# Mutating a Minibinder Against a Winged Helix-Turn-Helix Protein

The target is a winged helix-turn-helix domain-containing protein from an unclassified Micromonospora: MLSFGDVRLDETGRRAWIGNRLSAARLGWREFLVLRVLVQARGLPCTAERIWHAMPAAMRPPRTNQIGVIIHRLRARLGRELIVTGGGGWRVADAERPEPVRLSPPDAT

The starting design is an 88-residue minibinder: GLSFEERAKRQLYYIARELAGIPEEEAEELIERIFAKILRRVERVRRELGRPLSEEEKDDVADDVIDEGEEQFDELAERVRRRRARRR

Predicted complex (target, then binder):
């Protein structure tokens, strides 16, 4: 089980729980892999190129600009505020509930 | 680079082997069935639009069909595990 912010990701079932929602979202194969990269980055913005290279080669779309399409699908499935655009890429938003003892975000834009 | 058909098949084999845990030889029939469905849906969409699809549009169609196959991959993985356990 991977987690960051409001995302809890079940790698076996390709499901994500967002915040306090009772039911998990089911993800497409590439959606799961992209979200996993972002969760593993723990709030560090990931460029399309960085996400692309972190994906398994067999699952990479042909061009890096297609990562934006996958991000759009993730936003549609999970909620528009979950994935933040900034810093030349995307990151999982900080948790809506207070983060323990952190006073500043891990990155600045 | 890879053609559309090579990209779609490469994804299907990776999913079977790495994500669903199915040996490739056990997954070949399902992979061919899903691949055939991809080709049929691409042709249907082409006819509805009245123009050739871009590579990006074809990849989008393939992604949708491959995602629709999730339960079939999971069911096959379970059957393979049960069959192999009984045959030991």
């Amino acid at each position: 089980m991977l987690s960051f912010g409001d995302v809890r990701l079940d790698e076996t079932g390709r499901r994500a729980w967002i915040g306090n929602r009772l039911s998990a979202a089911r993800l497409g194969w590439r959606e799961f892999l992209v979200l996993r990269v972002l969760v593993q980055a723990r709030g560090l913005p990931c460029t399309a190129e960085r996400i692309w290279h972190a994906m398994p080669a067999a699952m990479r779309p042909p061009r890096t600009n297609q990562i934006g399409v996958i991000i759009h699908r993730l936003r549609a499935r999970l909620g528009r505020e979950l994935i933040v655009t900034g810093g030349g890429g995307w990151r999982v938003a900080d948790a809506e509930r207070p983060e323990p003892v952190r006073l500043s975000p891990p990155d600045a834009t | 680079g890879l053609s559309f058909e090579e990209r779609a098949k490469r994804q299907l084999y990776y999913i079977a082997r790495e994500l669903a845990g199915i040996p490739e030889e056990e997954a070949e029939e399902l992979i061919e069935r899903i691949f055939a469905k991809i080709l049929r849906r691409v042709e249907r969409v082409r006819r509805e639009l009245g123009r050739p699809l871009s590579e990006e549009e074809k990849d989008d169609v393939a992604d949708d069909v491959i995602d629709e196959g999730e339960e079939q991959f999971d069911e096959l993985a379970e059957r393979v595990r049960r069959r192999r356990a009984r045959r030991r």

The site on the target combines nonpolar surfaces, at Trp29 and from Pro56 to Pro62, with several arginines. The binder's first helix sets Tyr14, Ile15 and Leu19 against the nonpolar region, while acidic residues on its third helix pair with target Arg14, Arg26, Arg30 and Arg73.

All structures and binding effects here are computed, not measured. Each variant is made from the current lead, the best design so far, and compared with it.

## Y14V, L19I and I66F

What happens when two first-helix residues become beta-branched and binder Ile66 turns aromatic?

Result: The predicted effect is strongly negative. In the starting design, binder Tyr14 covers target Pro56, Ala58 and Met59, while binder Leu19 and Ile66 meet target Trp29. Valine may cover too little, but the variant cannot be placed reliably, so the cause stays open.

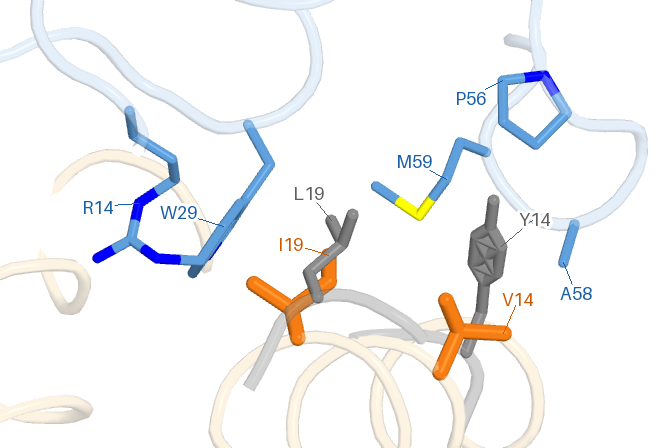
Y14V and L19I, old side chains gray and new ones orange, with target Trp29, Pro56 and Met59 in blue. These views use one predicted model apiece and draw its polar contacts as dashes; the description keeps to bonds found in a majority of the models.

## I15A, V65T and E70L

How does the binder fare with a smaller residue at 15, a polar one at 65 and no charge at 70?

Result: The predicted effect is very negative, and no dependable pose emerges. Alanine has less to offer target Trp29 and Met59, and leucine cannot keep the glutamate's salt bridges to target Arg14 and Arg26. Either could contribute.

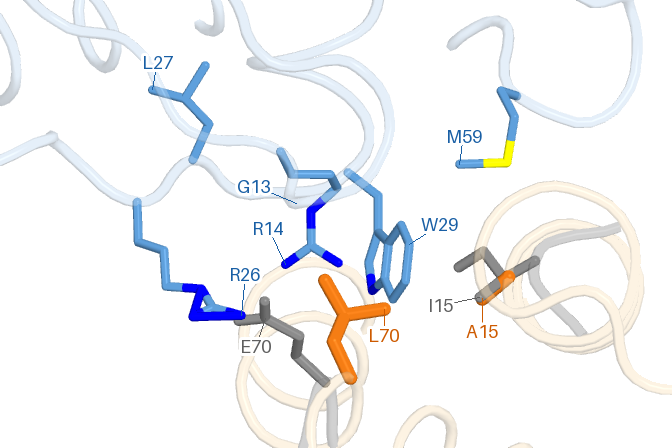
E70L and I15A, laid onto the earlier pose, near target Arg14, Arg26, Trp29 and Met59.

## R10W, V61A and D63M

What if two charged interface residues turn hydrophobic while binder Val61 shrinks?

Result: The predicted effect is positive, and this variant becomes the current lead. Binder Trp10 touches target Ala57 as well as Ala58. Binder Met63 trades salt bridges with target Arg30 and Arg73 for packing against Arg30, Pro61 and Pro62. Position 61 of the binder stays off the interface.

The pose shifts, and binder Glu70 now hydrogen-bonds to the backbone of target Trp29. This variant alone cannot divide the credit.

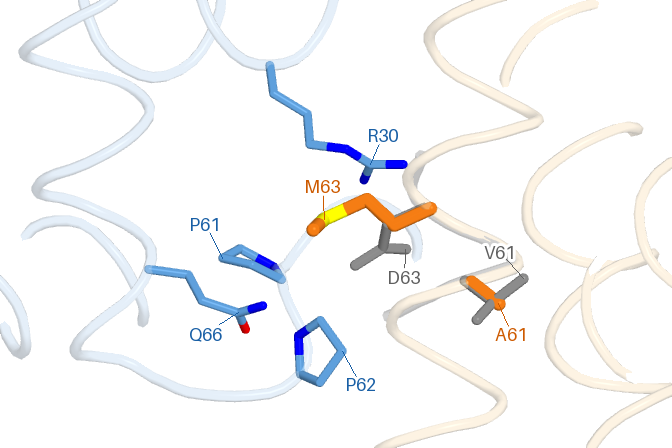
D63M and V61A near target Arg30, Pro61 and Pro62, with the old binder laid onto the new pose.

## I15V

Does removing one carbon from binder Ile15 matter?

Result: The predicted effect is about neutral, and the current lead stays. Valine still reaches target Trp29 and Met59, which may explain the tolerance.

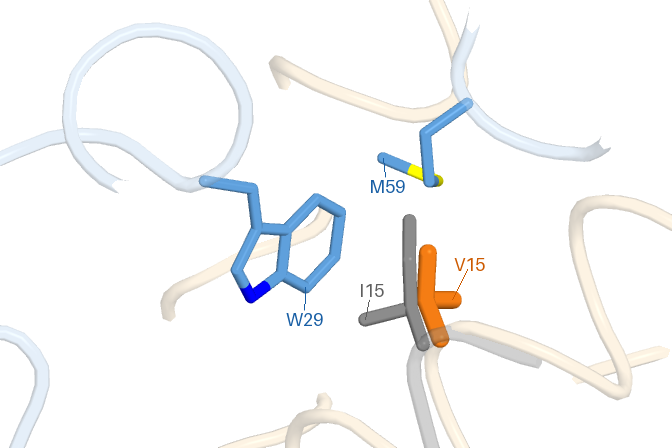
I15V beside target Trp29 and Met59.

## L19M, M63W and E70D

What comes of a flexible chain at 19, a large ring at 63 and a shorter acid at 70?

Result: A strongly negative effect is predicted. Binder Asp70 loses the hydrogen bond to the target's Trp29 backbone, perhaps for lack of reach. Binder Trp63 keeps methionine's partners and adds target Ile70, while binder Met19 exchanges target Met59 for Leu33. Added contact does not guarantee improvement.

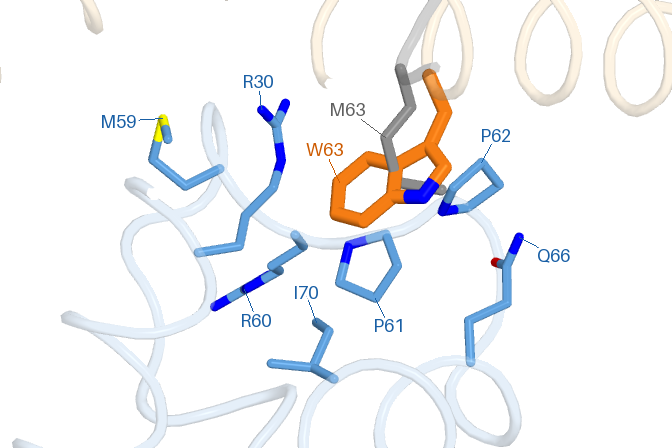
M63W among target Arg30, Pro61, Pro62 and Ile70.

## M63D

What if binder position 63 alone returns to aspartate?

Result: The predicted effect is large and negative. Salt bridges to target Arg30 and Arg73 return, but the proline packing goes, as do the bridges from binder Asp60 and Asp67. This isolates methionine's advantage over aspartate. Plausibly, a nonpolar chain suits the proline rings and avoids the cost of pulling water off a charge.

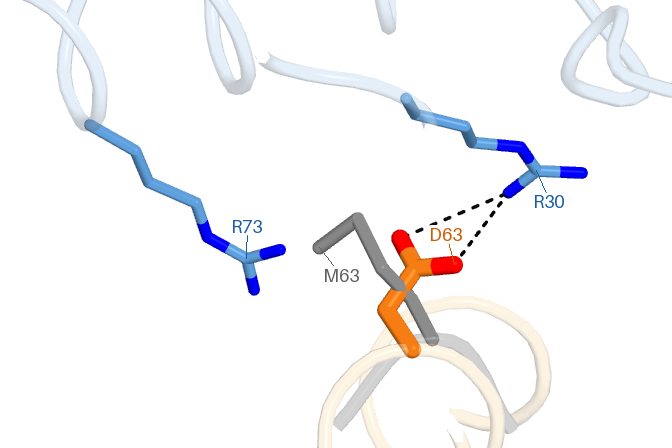
M63D near target Arg30 and Arg73, with the old binder laid onto the new pose.

## K9L, G69N and E70M

How does methionine at binder position 70 do, alongside two mutations off the interface?

Result: The predicted effect is sharply negative, leaving the binder's placement uncertain. Methionine cannot reproduce glutamate's hydrogen bond to the target backbone, though the other mutations might also disturb the binder's fold.

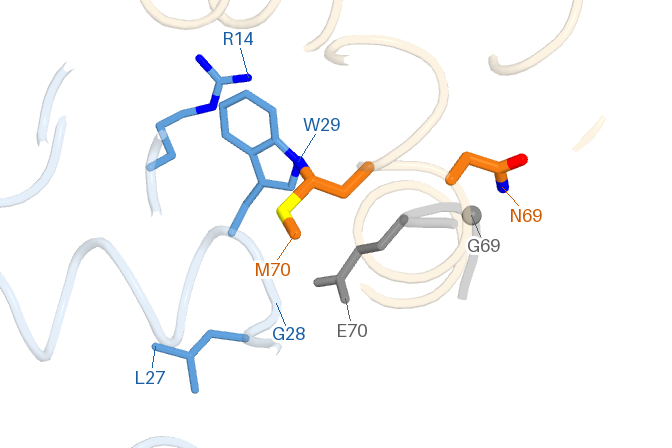
E70M and G69N near target Arg14, Gly28 and Trp29.

## Y14W, D60N and E70R

What follows from enlarging a ring, neutralizing one acid and reversing another's charge?

Result: The combination has a strongly negative predicted effect. Binder Trp14 keeps tyrosine's partners, but binder Asn60 loses the salt bridge to target Arg63. Binder Arg70 finds backbone hydrogen bonds at target Arg14 and Leu27, yet brings positive charge to an already positive patch. Poorer charge matching is a likely contributor.

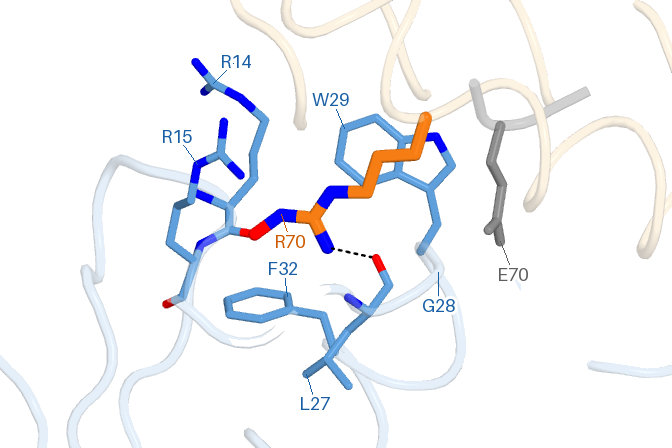
E70R beside target Arg14, Leu27, Gly28 and Trp29.

## D59Y

What does a tyrosine do in place of binder Asp59?

Result: Its predicted effect is negative. Where aspartate touches only target Pro62, tyrosine also reaches Arg30, Arg60, Pro61 and the Met59 backbone. However, the pose shifts: binder Gln11 loses its hydrogen bond to target Arg30, and binder Asp60 its bridge to target Arg63. The ring seems to cost more than it adds.

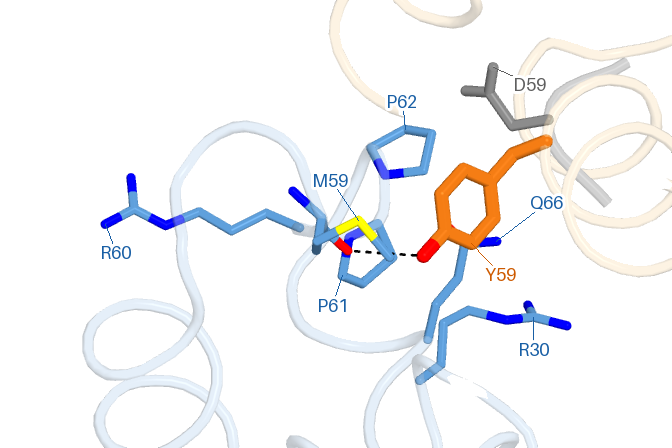
D59Y near target Arg30 and Met59 through Pro62, with the old binder laid onto the new pose.

## Q11W, I15F and D74Y

How does the interface respond to three new aromatic residues?

Result: The predicted effect is heavily negative, with no trustworthy pose. The rings may crowd the interface. They also replace the binder's polar partners for target Arg30 (at position 11) and for target Arg14 and Arg26 (at position 74).

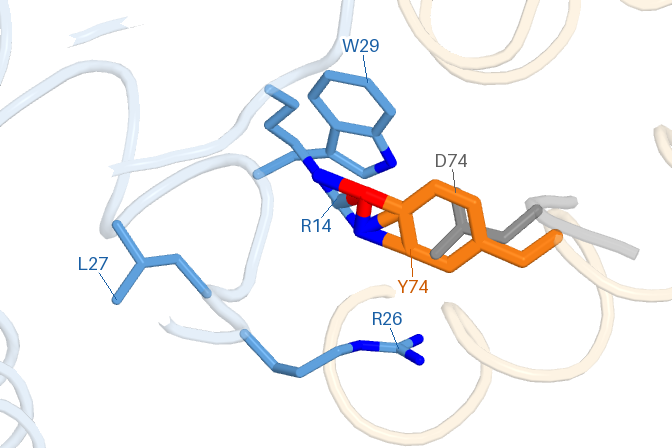
D74Y near target Arg14, Arg26 and Trp29.

## L19P, G69R and R84K

What about proline at binder position 19, with two mutations in the third helix?

Result: A large negative effect is predicted. Binder Pro19 keeps target Trp29 but loses Met59, and the other two positions make no lasting contact. Proline lacks a backbone amide hydrogen and may distort the first helix.

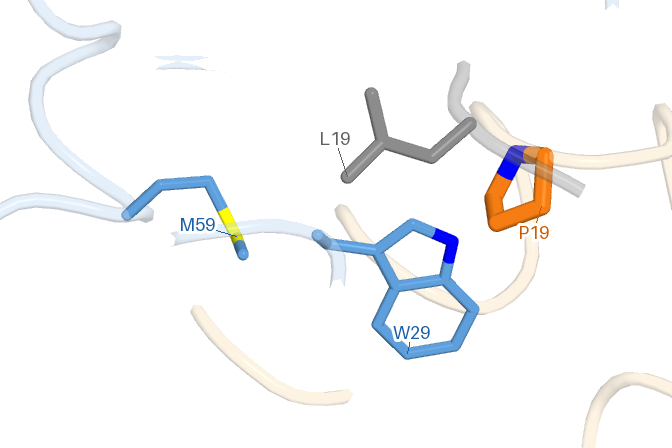
L19P beside target Trp29 and Met59.

## L2M

Does a conservative swap in the binder's N-terminal loop change anything?

Result: The predicted effect is positive, and L2M joins the current lead. Neither side chain steadily touches the target, so the contacts do not explain the gain.

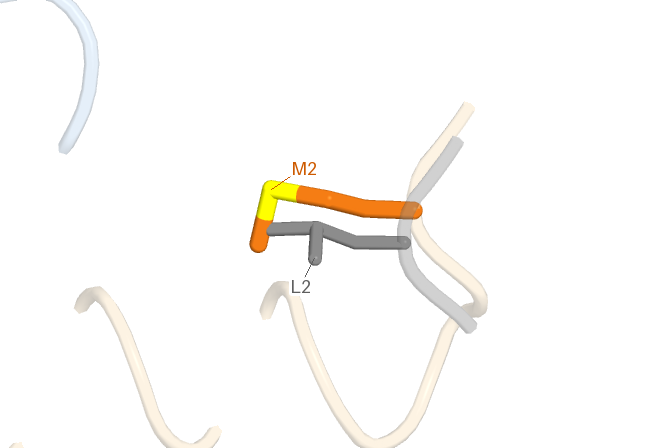
L2M, with no target residue close enough to draw.

## Y14F, E70Q and D74A

What happens when the binder gives up a hydroxyl and two negative charges?

Result: The predicted effect is negative. Binder Phe14 retains tyrosine's packing, but binder Gln70 loses the hydrogen bond to target Trp29, and binder Ala74 loses the bridges to target Arg14 and Arg26. The missing acids are the likelier cause.

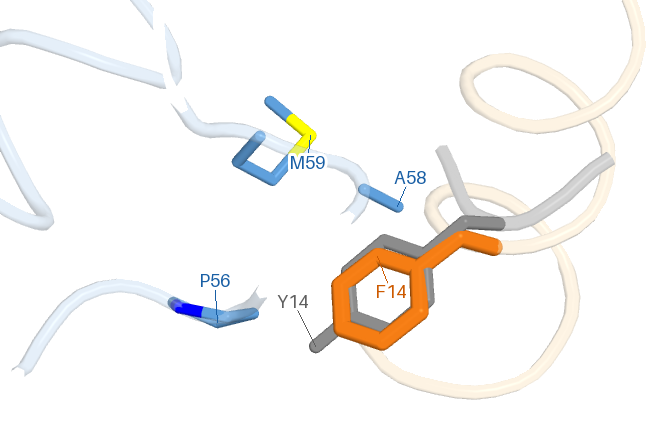
Y14F against target Pro56, Ala58 and Met59.

## L19I, D59N and D60E

How do three chemically modest mutations add up?

Result: Together, their predicted effect is strongly negative. Binder Ile19 and Asn59 keep the old partners. Binder Glu60 still pairs with target Arg63 but loses the hydrogen bond to Gln66, and binder Gln11 lets go of target Arg30. These losses may matter, though no mutation is isolated.

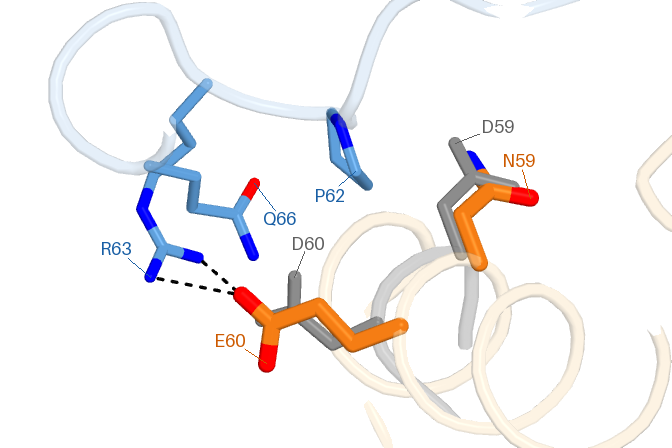
D60E and D59N near target Pro62, Arg63 and Gln66.

## I15V with Met2 in place

How does valine at 15 fare now that the current lead carries L2M?

Result: This time the predicted effect is negative. Valine again touches target Trp29 and Met59, and the contacts offer no clear reason for the difference. In neither setting does it improve on isoleucine.

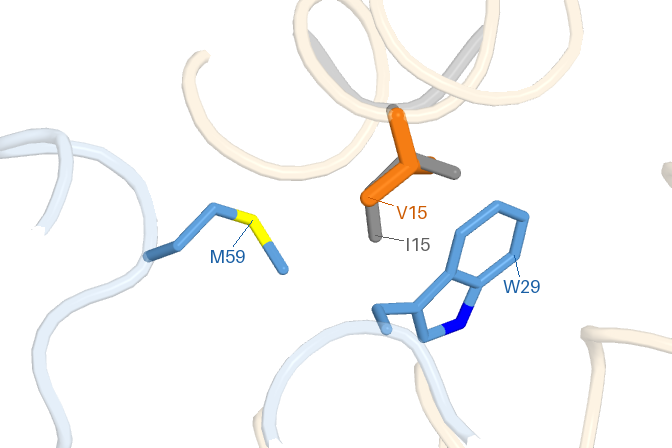
I15V with target Trp29 and Met59.

## L19I, D60E and D74S

What if L19I and D60E come with a serine at 74?

Result: The predicted effect is very negative. Binder Ser74 offers only a hydrogen bond to target Arg14, replacing salt bridges to Arg14 and Arg26. Binder Ile19 and Glu60 preserve their contacts, including target Gln66, so losing that bond cannot explain both variants sharing this pair.

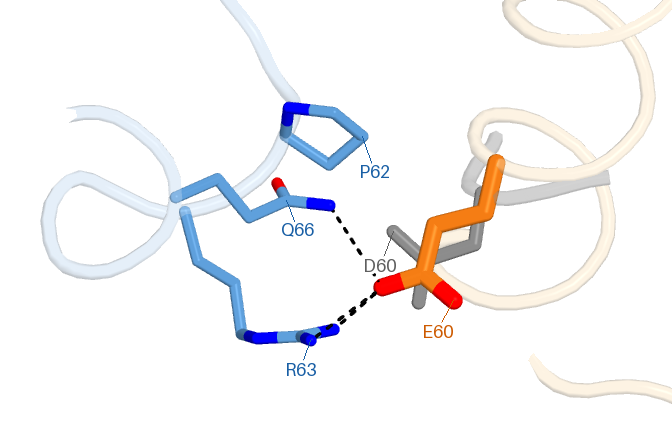
D60E beside target Pro62, Arg63 and Gln66.

## E5P, L19M and M63I

What comes of proline early in the first helix, with two hydrophobic swaps at the interface?

Result: A positive effect is predicted, and all three mutations enter the current lead. Binder Met19 keeps target Trp29 and trades Met59 for Leu33. Binder Ile63 holds target Arg30 and Pro61, while target Pro62 passes to binder Glu56. Binder Phe73 also meets target Trp29. Binder Pro5 makes no steady contact, and proline is often tolerated near a helix's start. No single mutation can claim the gain.

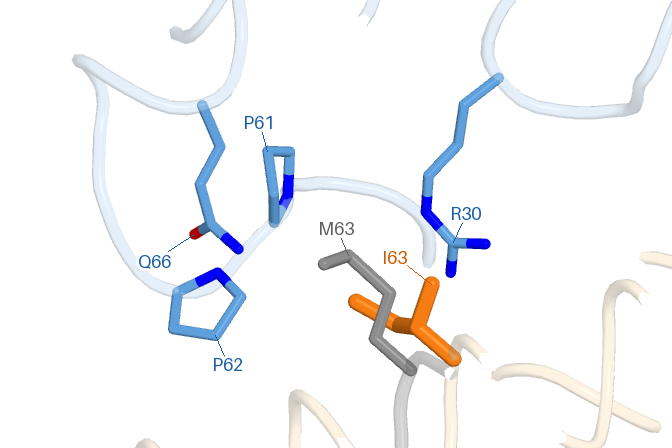
M63I near target Arg30, Pro61 and Pro62.

## The final design and what the target wants

The best design carries L2M, E5P, R10W, L19M, V61A and D63I, with a strongly positive predicted effect relative to the start and a confidently modelled interface.

Its sequence is: GMSFPERAKWQLYYIAREMAGIPEEEAEELIERIFAKILRRVERVRRELGRPLSEEEKDDAAIDVIDEGEEQFDELAERVRRRRARRR

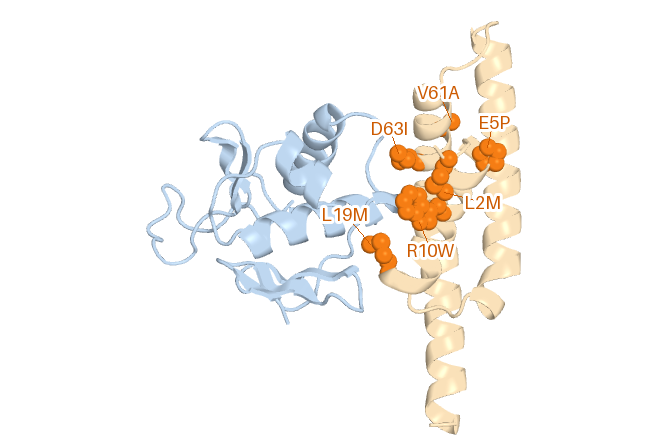
The final complex, target pale blue and binder pale orange, with side chains that differ from the start as orange spheres.

The predictions favor a hydrophobic face on the binder's first helix. Binder Trp10 and Tyr14 cover target Pro56 through Met59, while binder Ile15 and Met19, joined by Phe73 from the third helix, gather around target Trp29. The clearest lesson is at binder position 63, where a medium-sized nonpolar chain against target Arg30 and Pro61 is favored over a salt-bridging aspartate.

Around this core, the predictions favor polar partners for the target's arginines: binder Glu56 and Asp60 for target Arg63, binder Gln11 and Asp67 for target Arg30, and binder Asp74 for target Arg14 and Arg26. They also favor keeping binder Glu70 beside target Trp29.

They disfavor tyrosine at binder position 59 and give no reason to shrink Ile15. Every variant replacing binder Asp60, Glu70 or Asp74, or putting isoleucine or proline at 19, also fares worse, although those mutations always come with others and their individual costs remain uncertain.